Side-chain edits to a minibinder against BolA-like protein 3

Target, BolA-like protein 3 from Cucujiformia: MTTIFRSFLTKLRQATIPTNYTKGILGKKLYCQQSPVTEEQISSILKQKYPLATNITVEDVSGGCGAMFNIFIETNDFKGLTVVKQHRNVYETLKEQIKNIHGLHVETRIPK

Starting binder, 89 residues: DKISKYYFSIIKKLKSIKKKYPNKTLEIIFLEDTIIVIIKDADSFNSIERIVNILKKLGLKYKSEFFDPKKNTNYLQFDFPSDEDKIIQ

Modelled complex:
């Protein structure tokens, strides 16, 4: 689990941004409908798109509902791209999966 | 103190940036050690990258992005620099 994503969720709660798609400690939830998107599906797509990746981490943070994902990608495939462009590259790669989810958290890195 | 002046300068710059956008398309949330910039209907790559570049020049660290496709809303996380990030000139 990445500390950065957990900190991000906490900050969203403080800002009154909805976090009800995650199974939280508070137990509050709206409808948790199963999504066709899985960690394995996203991981497979990303591994094929970024063959130079040194690290790809995909986590369903909606308690297995497939509604929210945390993604970390470390790859030399990002060389020459700004961080914003790296994030856009990931979104374009996953554009079909994004249609069926409620949130995607992305962190990218270029290996040293 | 210097920390309060730094916070105030960031707030002032962000308010200036916010005035360039239609109402409710750019919102800014200030937390203890983090700023979340919320951009609704950010269809232009230039809009997000311009905002990121301005805030990085002010010393903020761009950490991550959350995208809500149902609301077409991007949440940009910036952290304030720590003492470890300060470099003697």
């Amino acid at each position: 689990m990445t500390t950065i994503f957990r900190s991000f969720l906490t900050k969203l709660r403080q800002a009154t941004i909805p976090t009800n798609y995650t199974k939280g400690i508070l137990g509050k939830k709206l409808y948790c409908q199963q999504s066709p998107v899985t960690e394995e599906q996203i991981s497979s797509i990303l591994k094929q798109k970024y063959p130079l990746a040194t690290n790809i981490t995909v986590e369903d943070v909606s308690g297995g509902c497939g509604a929210m994902f945390n993604i970390f990608i470390e790859t030399n495939d990002f060389k020459g791209l700004t961080v914003v462009k790296q994030h856009r590259n990931v979104y374009e790669t996953l554009k079909e999966q994004i249609k069926n989810i409620h949130g995607l958290h992305v962190e990218t890195r270029i290996p040293k | 103190d210097k920390i309060s002046k730094y916070y105030f300068s960031i707030i002032k710059k962000l308010k200036s940036i916010k005035k360039k956008y239609p109402n409710k398309t750019l919102e800014i949330i200030f937390l203890e050690d983090t700023i979340i910039v919320i951009i609704k209907d950010a269809d232009s790559f230039n809009s997000i990258e311009r905002i990121v570049n301005i805030l990085k020049k002010l010393g903020l660290k761009y950490k991550s992005e959350f995208f809500d496709p149902k609301k077409n809303t991007n949440y940009l996380q910036f952290d304030f620099p720590s003492d470890e990030d300060k470099i003697i000139q």

The target site comprises a strand (Gly103 to Glu107), the loop before it, a helical face (Val83 to Tyr91) and an N-terminal helix bearing Phe8 and Lys11. The binder's third strand pairs with the target strand, and its second helix lies against target Val84. All structures and outcomes here are computed predictions, untested by experiment.

Each round edits the template, the best design so far. Edited residues belong to the binder, and their contact partners to the target.

Round 1 makes Thr34Asp and Lys70Trp, where the old residues hydrogen-bond to Lys11 and the Lys99 backbone, respectively. The pair is predicted to be neutral for binding and is not kept. Asp34 forms a salt bridge with Lys11 and Trp70 bonds to the Ile101 backbone, probably an even exchange of polar contacts.

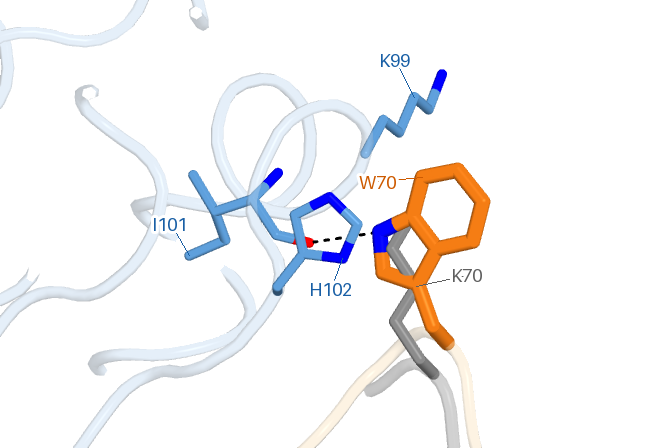
Lys70Trp (old side chain gray, new orange) beside target Lys99, Ile101 and His102 (blue). Throughout, dashed lines are the polar contacts of just the one model drawn; the description keeps to bonds found in a majority of the models.

Round 2 tries Asp33Lys, at a loop salt bridge to Lys11, and Asp68Tyr, at a strand position grazing His102. Modelled binding holds steady, and the template stays. Lys33 has no stable partner, while Tyr68 rests on His102, so gains may offset losses.

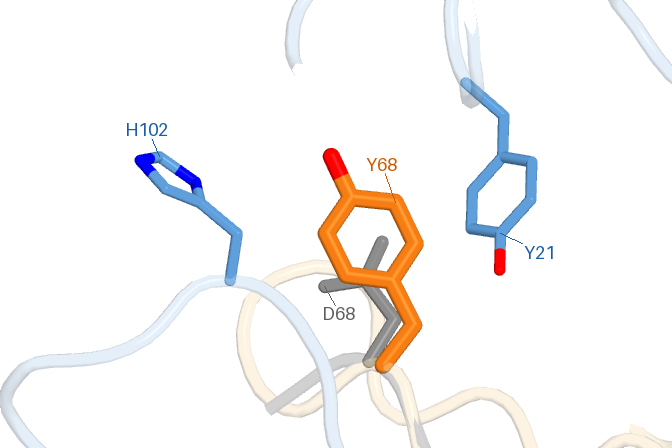
Asp68Tyr with target Tyr21 and His102.

Round 3 concerns Ile48Asp, Lys63Leu and Tyr75Phe. Helical Ile48 touches Val84, Lys63 grazes Glu107, and Tyr75 on the fourth strand meets Phe8 and Leu12. Predicted binding worsens sharply, and no reliable pose emerges. A charge against nonpolar Val84 is a plausible cause, though not isolated.

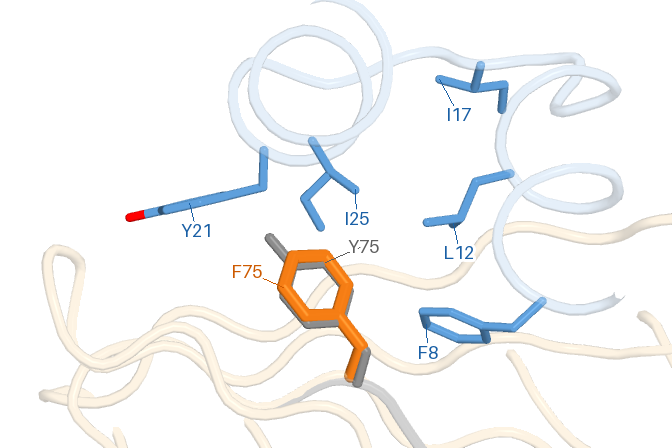
Tyr75Phe with target Phe8, Leu12 and neighbors.

Round 4 combines Thr34Ala, at the hydrogen bond to Lys11, with Pro69Leu, in the loop against Ile98, Ile101 and His102. The variant wins on predicted affinity and becomes the template. Ala34 only brushes Ile4, while Leu69 adds Tyr91, Gly103 and a backbone hydrogen bond with His102. Unlike proline, leucine has a backbone NH, which may extend the strand pairing, although either edit could contribute.

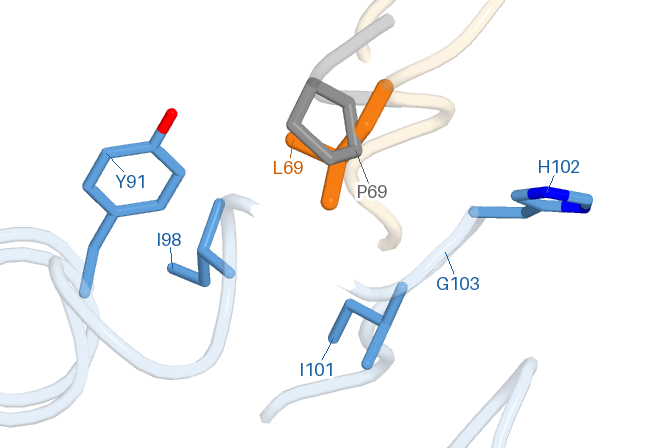
Pro69Leu with target Tyr91, Ile98 and His102.

Round 5 introduces Asp33Pro, Ala34Val and Phe67Tyr. The first two positions lie by Ile4, and Phe67 sits against Tyr91, Leu104 and Val106. The set is predicted to be strongly unfavorable. Pro33 and Val34 make no lasting contact, and Tyr67 keeps only its backbone bond to Leu104. The hydroxyl may suit this nonpolar patch poorly, or proline may distort its loop.

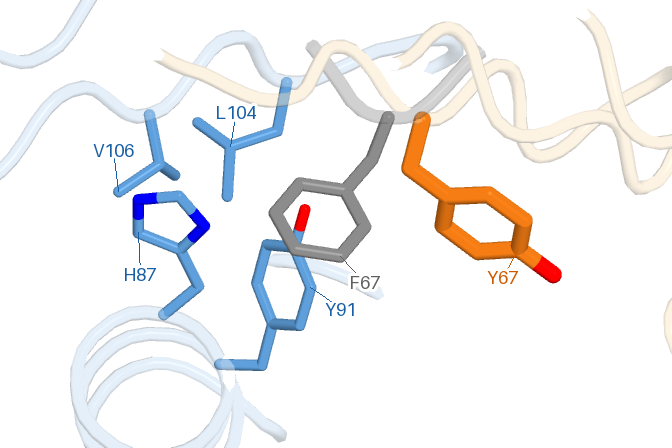
Phe67Tyr with target Tyr91, Leu104 and Val106.

Round 6 tries Lys63Leu and Tyr75Asn, replacing a salt bridge to Glu107 and a ring against Phe8. Binding is about level in the model, and neither edit is retained. Both interactions fade, but the pose shifts and binder Phe45 meets Val84 and Lys85, perhaps compensating.

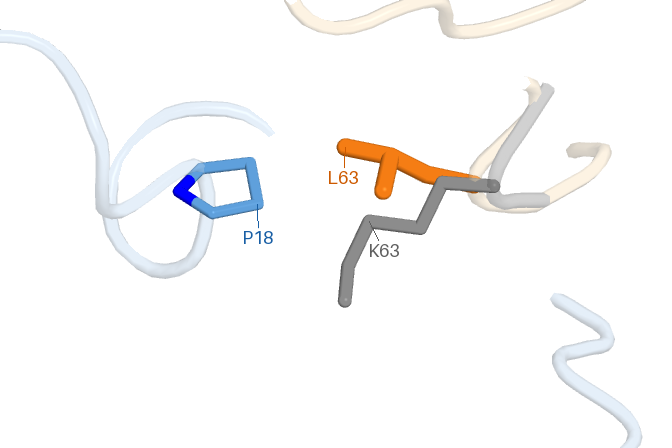
Lys63Leu with target Pro18, the old binder overlaid on the new pose.

Round 7 examines Leu31Lys, Phe66Ile and Leu69His. Leu31 touches Ile4, Phe66 spans Phe5, Leu12, Met68 and the target strand, and Leu69 lies between Tyr91 and the target loop. Computed binding falls steeply. In a shifted pose, Lys31 skims Lys11, Ile66 retains only His105, and His69 keeps its backbone bond but packs only against Ile98 and Lys99. Lost nonpolar packing is the likely cost.

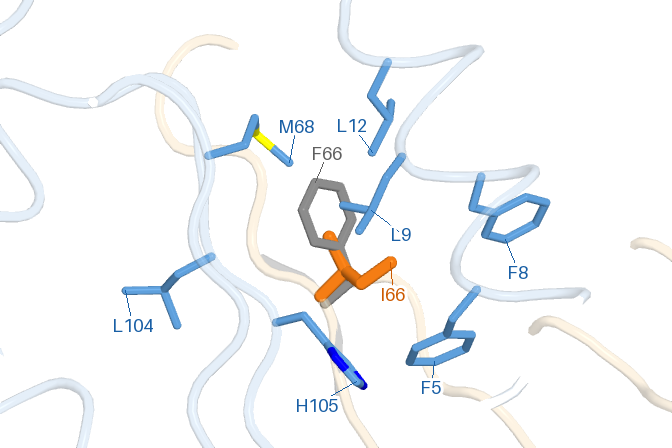
Phe66Ile with target Phe5, Leu12, Met68 and His105.

Round 8 makes the strand edits Ile36Val, Ser64Lys and Phe66Ile. Ile36 touches Phe8, Ser64 hydrogen-bonds to His105, and Phe66 links the target's N-terminal helix and strand. The variant loses on predicted affinity. The pose moves: Lys64 preserves the bond, but Val36 turns to Tyr21 and Ile66 to Ile25 and Leu26. Both isoleucine variants fare poorly, suggesting that β-branching fits position 66 badly.

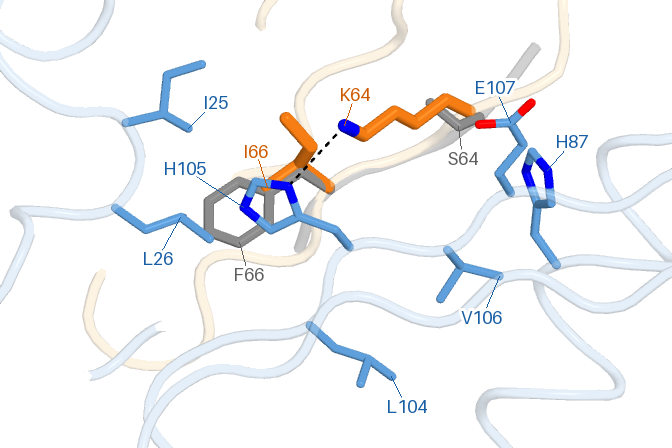
Phe66Ile and Ser64Lys with target Ile25, Leu26 and His105, the old binder overlaid on the new pose.

Round 9 pairs Leu69Met with Lys70Leu, both in the loop touching His102. The pair is unfavorable for modelled binding. Leu70 still meets His102, Met69 loses Tyr91, and binder Ile48 leaves Val84. Flexible methionine may anchor the loop less well, though the edits are not separated.

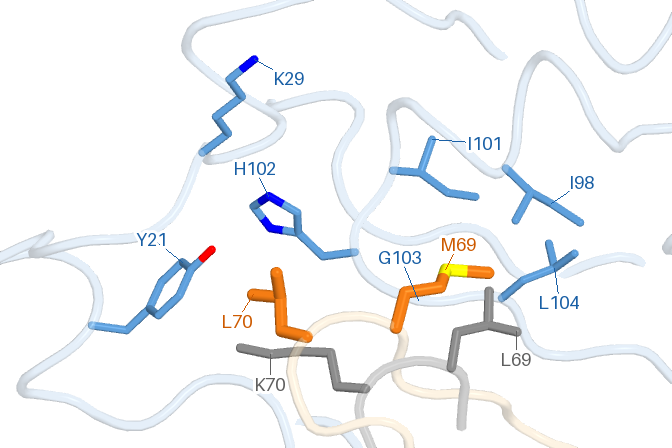
Leu69Met and Lys70Leu with target Ile98, Ile101 and His102.

Round 10 tries Tyr62Phe, Lys63His and Glu65Trp along the pairing strand, where Tyr62 touches Val83 and His87, Lys63 pairs with Glu107, and Glu65 hydrogen-bonds to His87. Predicted binding drops severely. The binder cannot be placed with confidence, so contacts offer no explanation, though tryptophan may be too bulky here.

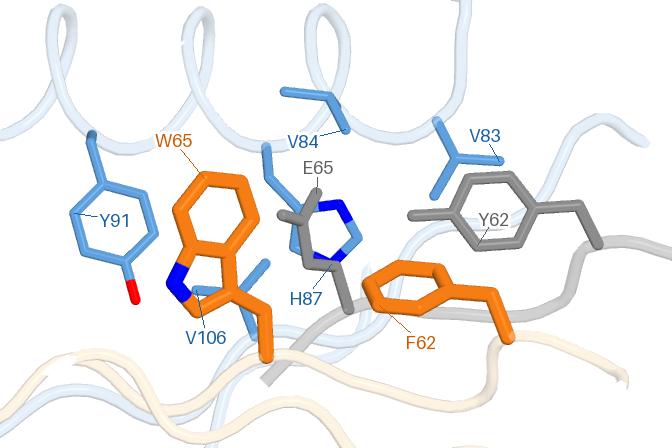
Glu65Trp and Tyr62Phe with target Val83, His87 and Tyr91.

Round 11 concerns Ile29Thr, Lys63Glu and Leu69His, at positions that graze Phe8, pair with Glu107 and cover the target loop, respectively. Expected binding worsens. The pose shifts and Thr29 has no steady partner. Glu63 gains backbone bonds and a salt bridge to Arg109 but lies near the like-charged Glu107, while His69 again gives up Tyr91 and Ile101. Repulsion and poorer packing may both count.

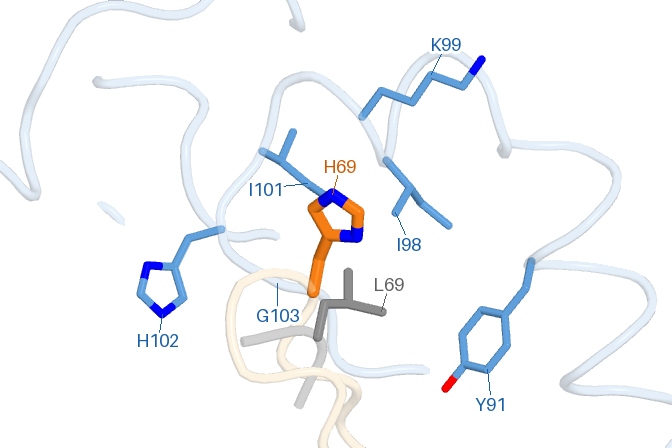
Leu69His with target Tyr91, Ile98, Lys99 and Ile101.

Round 12 combines Ile28Phe, Glu65Ile and Phe66Leu. Ile28 has no stable target contact, Glu65 bonds to His87, and Phe66 reaches from Phe5 to His105. The variant wins on computed affinity and becomes the template. Phe28 stays off the interface, Ile65 rests on His87 and keeps the backbone bond to Val106, and Leu66 meets Phe8, Leu104 and His105. Isoleucine's preference for strands may steady the pairing, but the credit cannot be divided.

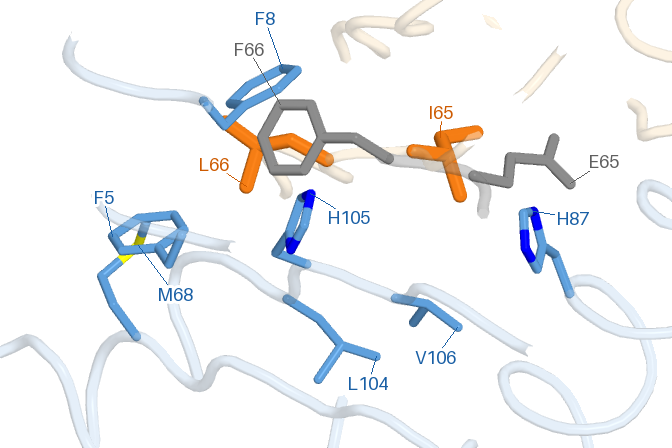
Phe66Leu and Glu65Ile with target Phe8, His87 and His105.

Round 13 makes Leu66Phe, at the Phe8 contact, and Phe67Ile, against Tyr91, Leu104 and Val106. The pair is neutral for predicted binding and is set aside. Phe66 regains Phe5 and Met68, while Ile67 packs only against Tyr91, so the changes may cancel.

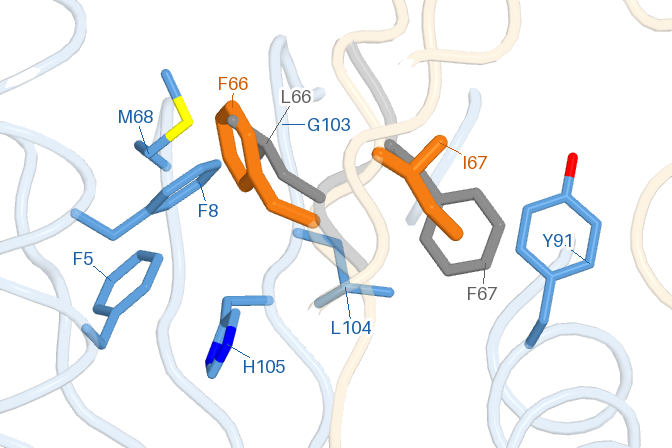
Leu66Phe and Phe67Ile with target Phe5, Met68 and Tyr91.

Round 14 tries Asp33Glu, at a position now without a partner, and Tyr75Phe, against Phe8. Modelled binding holds steady, leaving the template unchanged. Glu33 remains free and Phe75 touches Phe5 and Phe8, suggesting that the hydroxyl is dispensable.

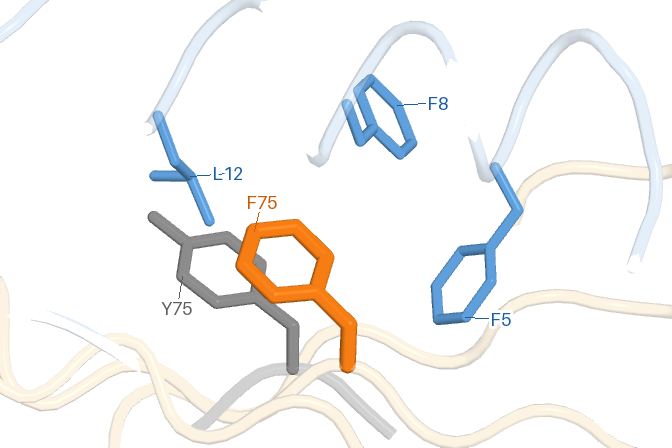
Tyr75Phe with target Phe5, Phe8 and Leu12.

Round 15 examines Leu31Tyr, Ile48Pro and Phe67Ile, whose old residues skim Lys11, touch Val84 and cover the Tyr91 patch, respectively. Predicted binding worsens. In a shifted pose, Tyr31 reaches Phe8 and Ala15, but Pro48 loses Val84 and Ile67 loses Val106. Proline probably disturbs the binder's helix.

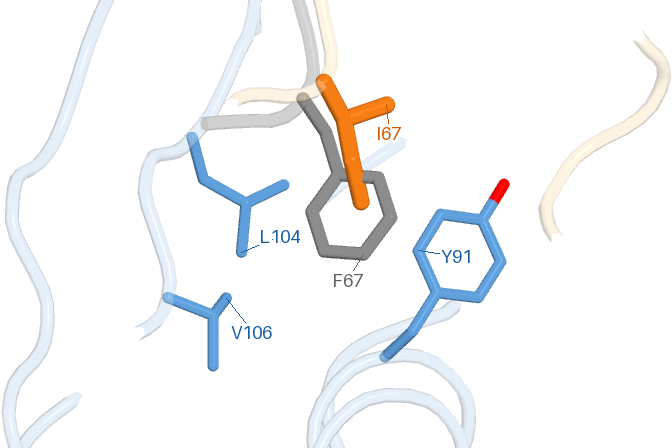
Phe67Ile with target Tyr91, Leu104 and Val106.

Round 16 combines Leu31Tyr, near Lys11, with Ile39Val, off the interface, and Leu69Phe, against the target loop. The variant ties on predicted affinity and is not adopted. Tyr31 touches Ala15, Val39 has no partner, and Phe69 adds Tyr91 and Leu104. The pose shifts and binder Phe67 loses Val106, possibly offsetting those gains.

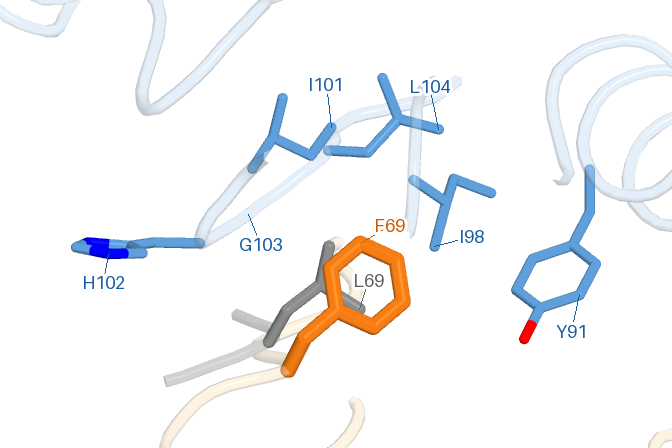
Leu69Phe with target Tyr91, Ile98 and Leu104.

The best design is the round 12 template, carrying Ile28Phe, Thr34Ala, Glu65Ile, Phe66Leu and Pro69Leu. It is predicted to bind far better than the start, with a confidently modelled interface.

Final sequence: DKISKYYFSIIKKLKSIKKKYPNKTLEFIFLEDAIIVIIKDADSFNSIERIVNILKKLGLKYKSILFDLKKNTNYLQFDFPSDEDKIIQ

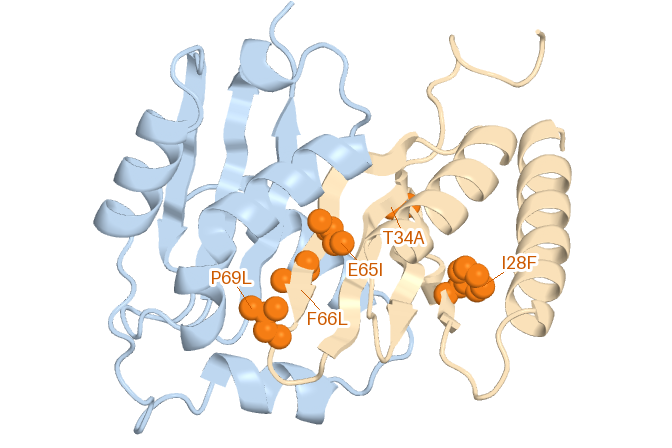
The final complex, with the target pale blue, the binder pale orange and changed side chains as orange spheres.

The predictions favor a binder that pairs with the target strand, through backbone bonds from binder positions 65, 67 and 69 to target Val106, Leu104 and His102. The preferred side chains there are nonpolar: isoleucine at 65, leucine or phenylalanine at 66 and 69, and phenylalanine at 67. Around them, binder Tyr62 and Ser64 hydrogen-bond to target His87 and His105, binder Ile48 and Val52 cover target Val84, and binder Ile36 and Tyr75 meet target Phe8. Salt bridges to target Lys11 and Glu107 appear optional.

The predictions disfavor aspartate or proline at binder position 48, tryptophan at 65, isoleucine at 66, tyrosine at 67, and histidine, methionine or proline at 69. Each preference is an inference from edits made in combination.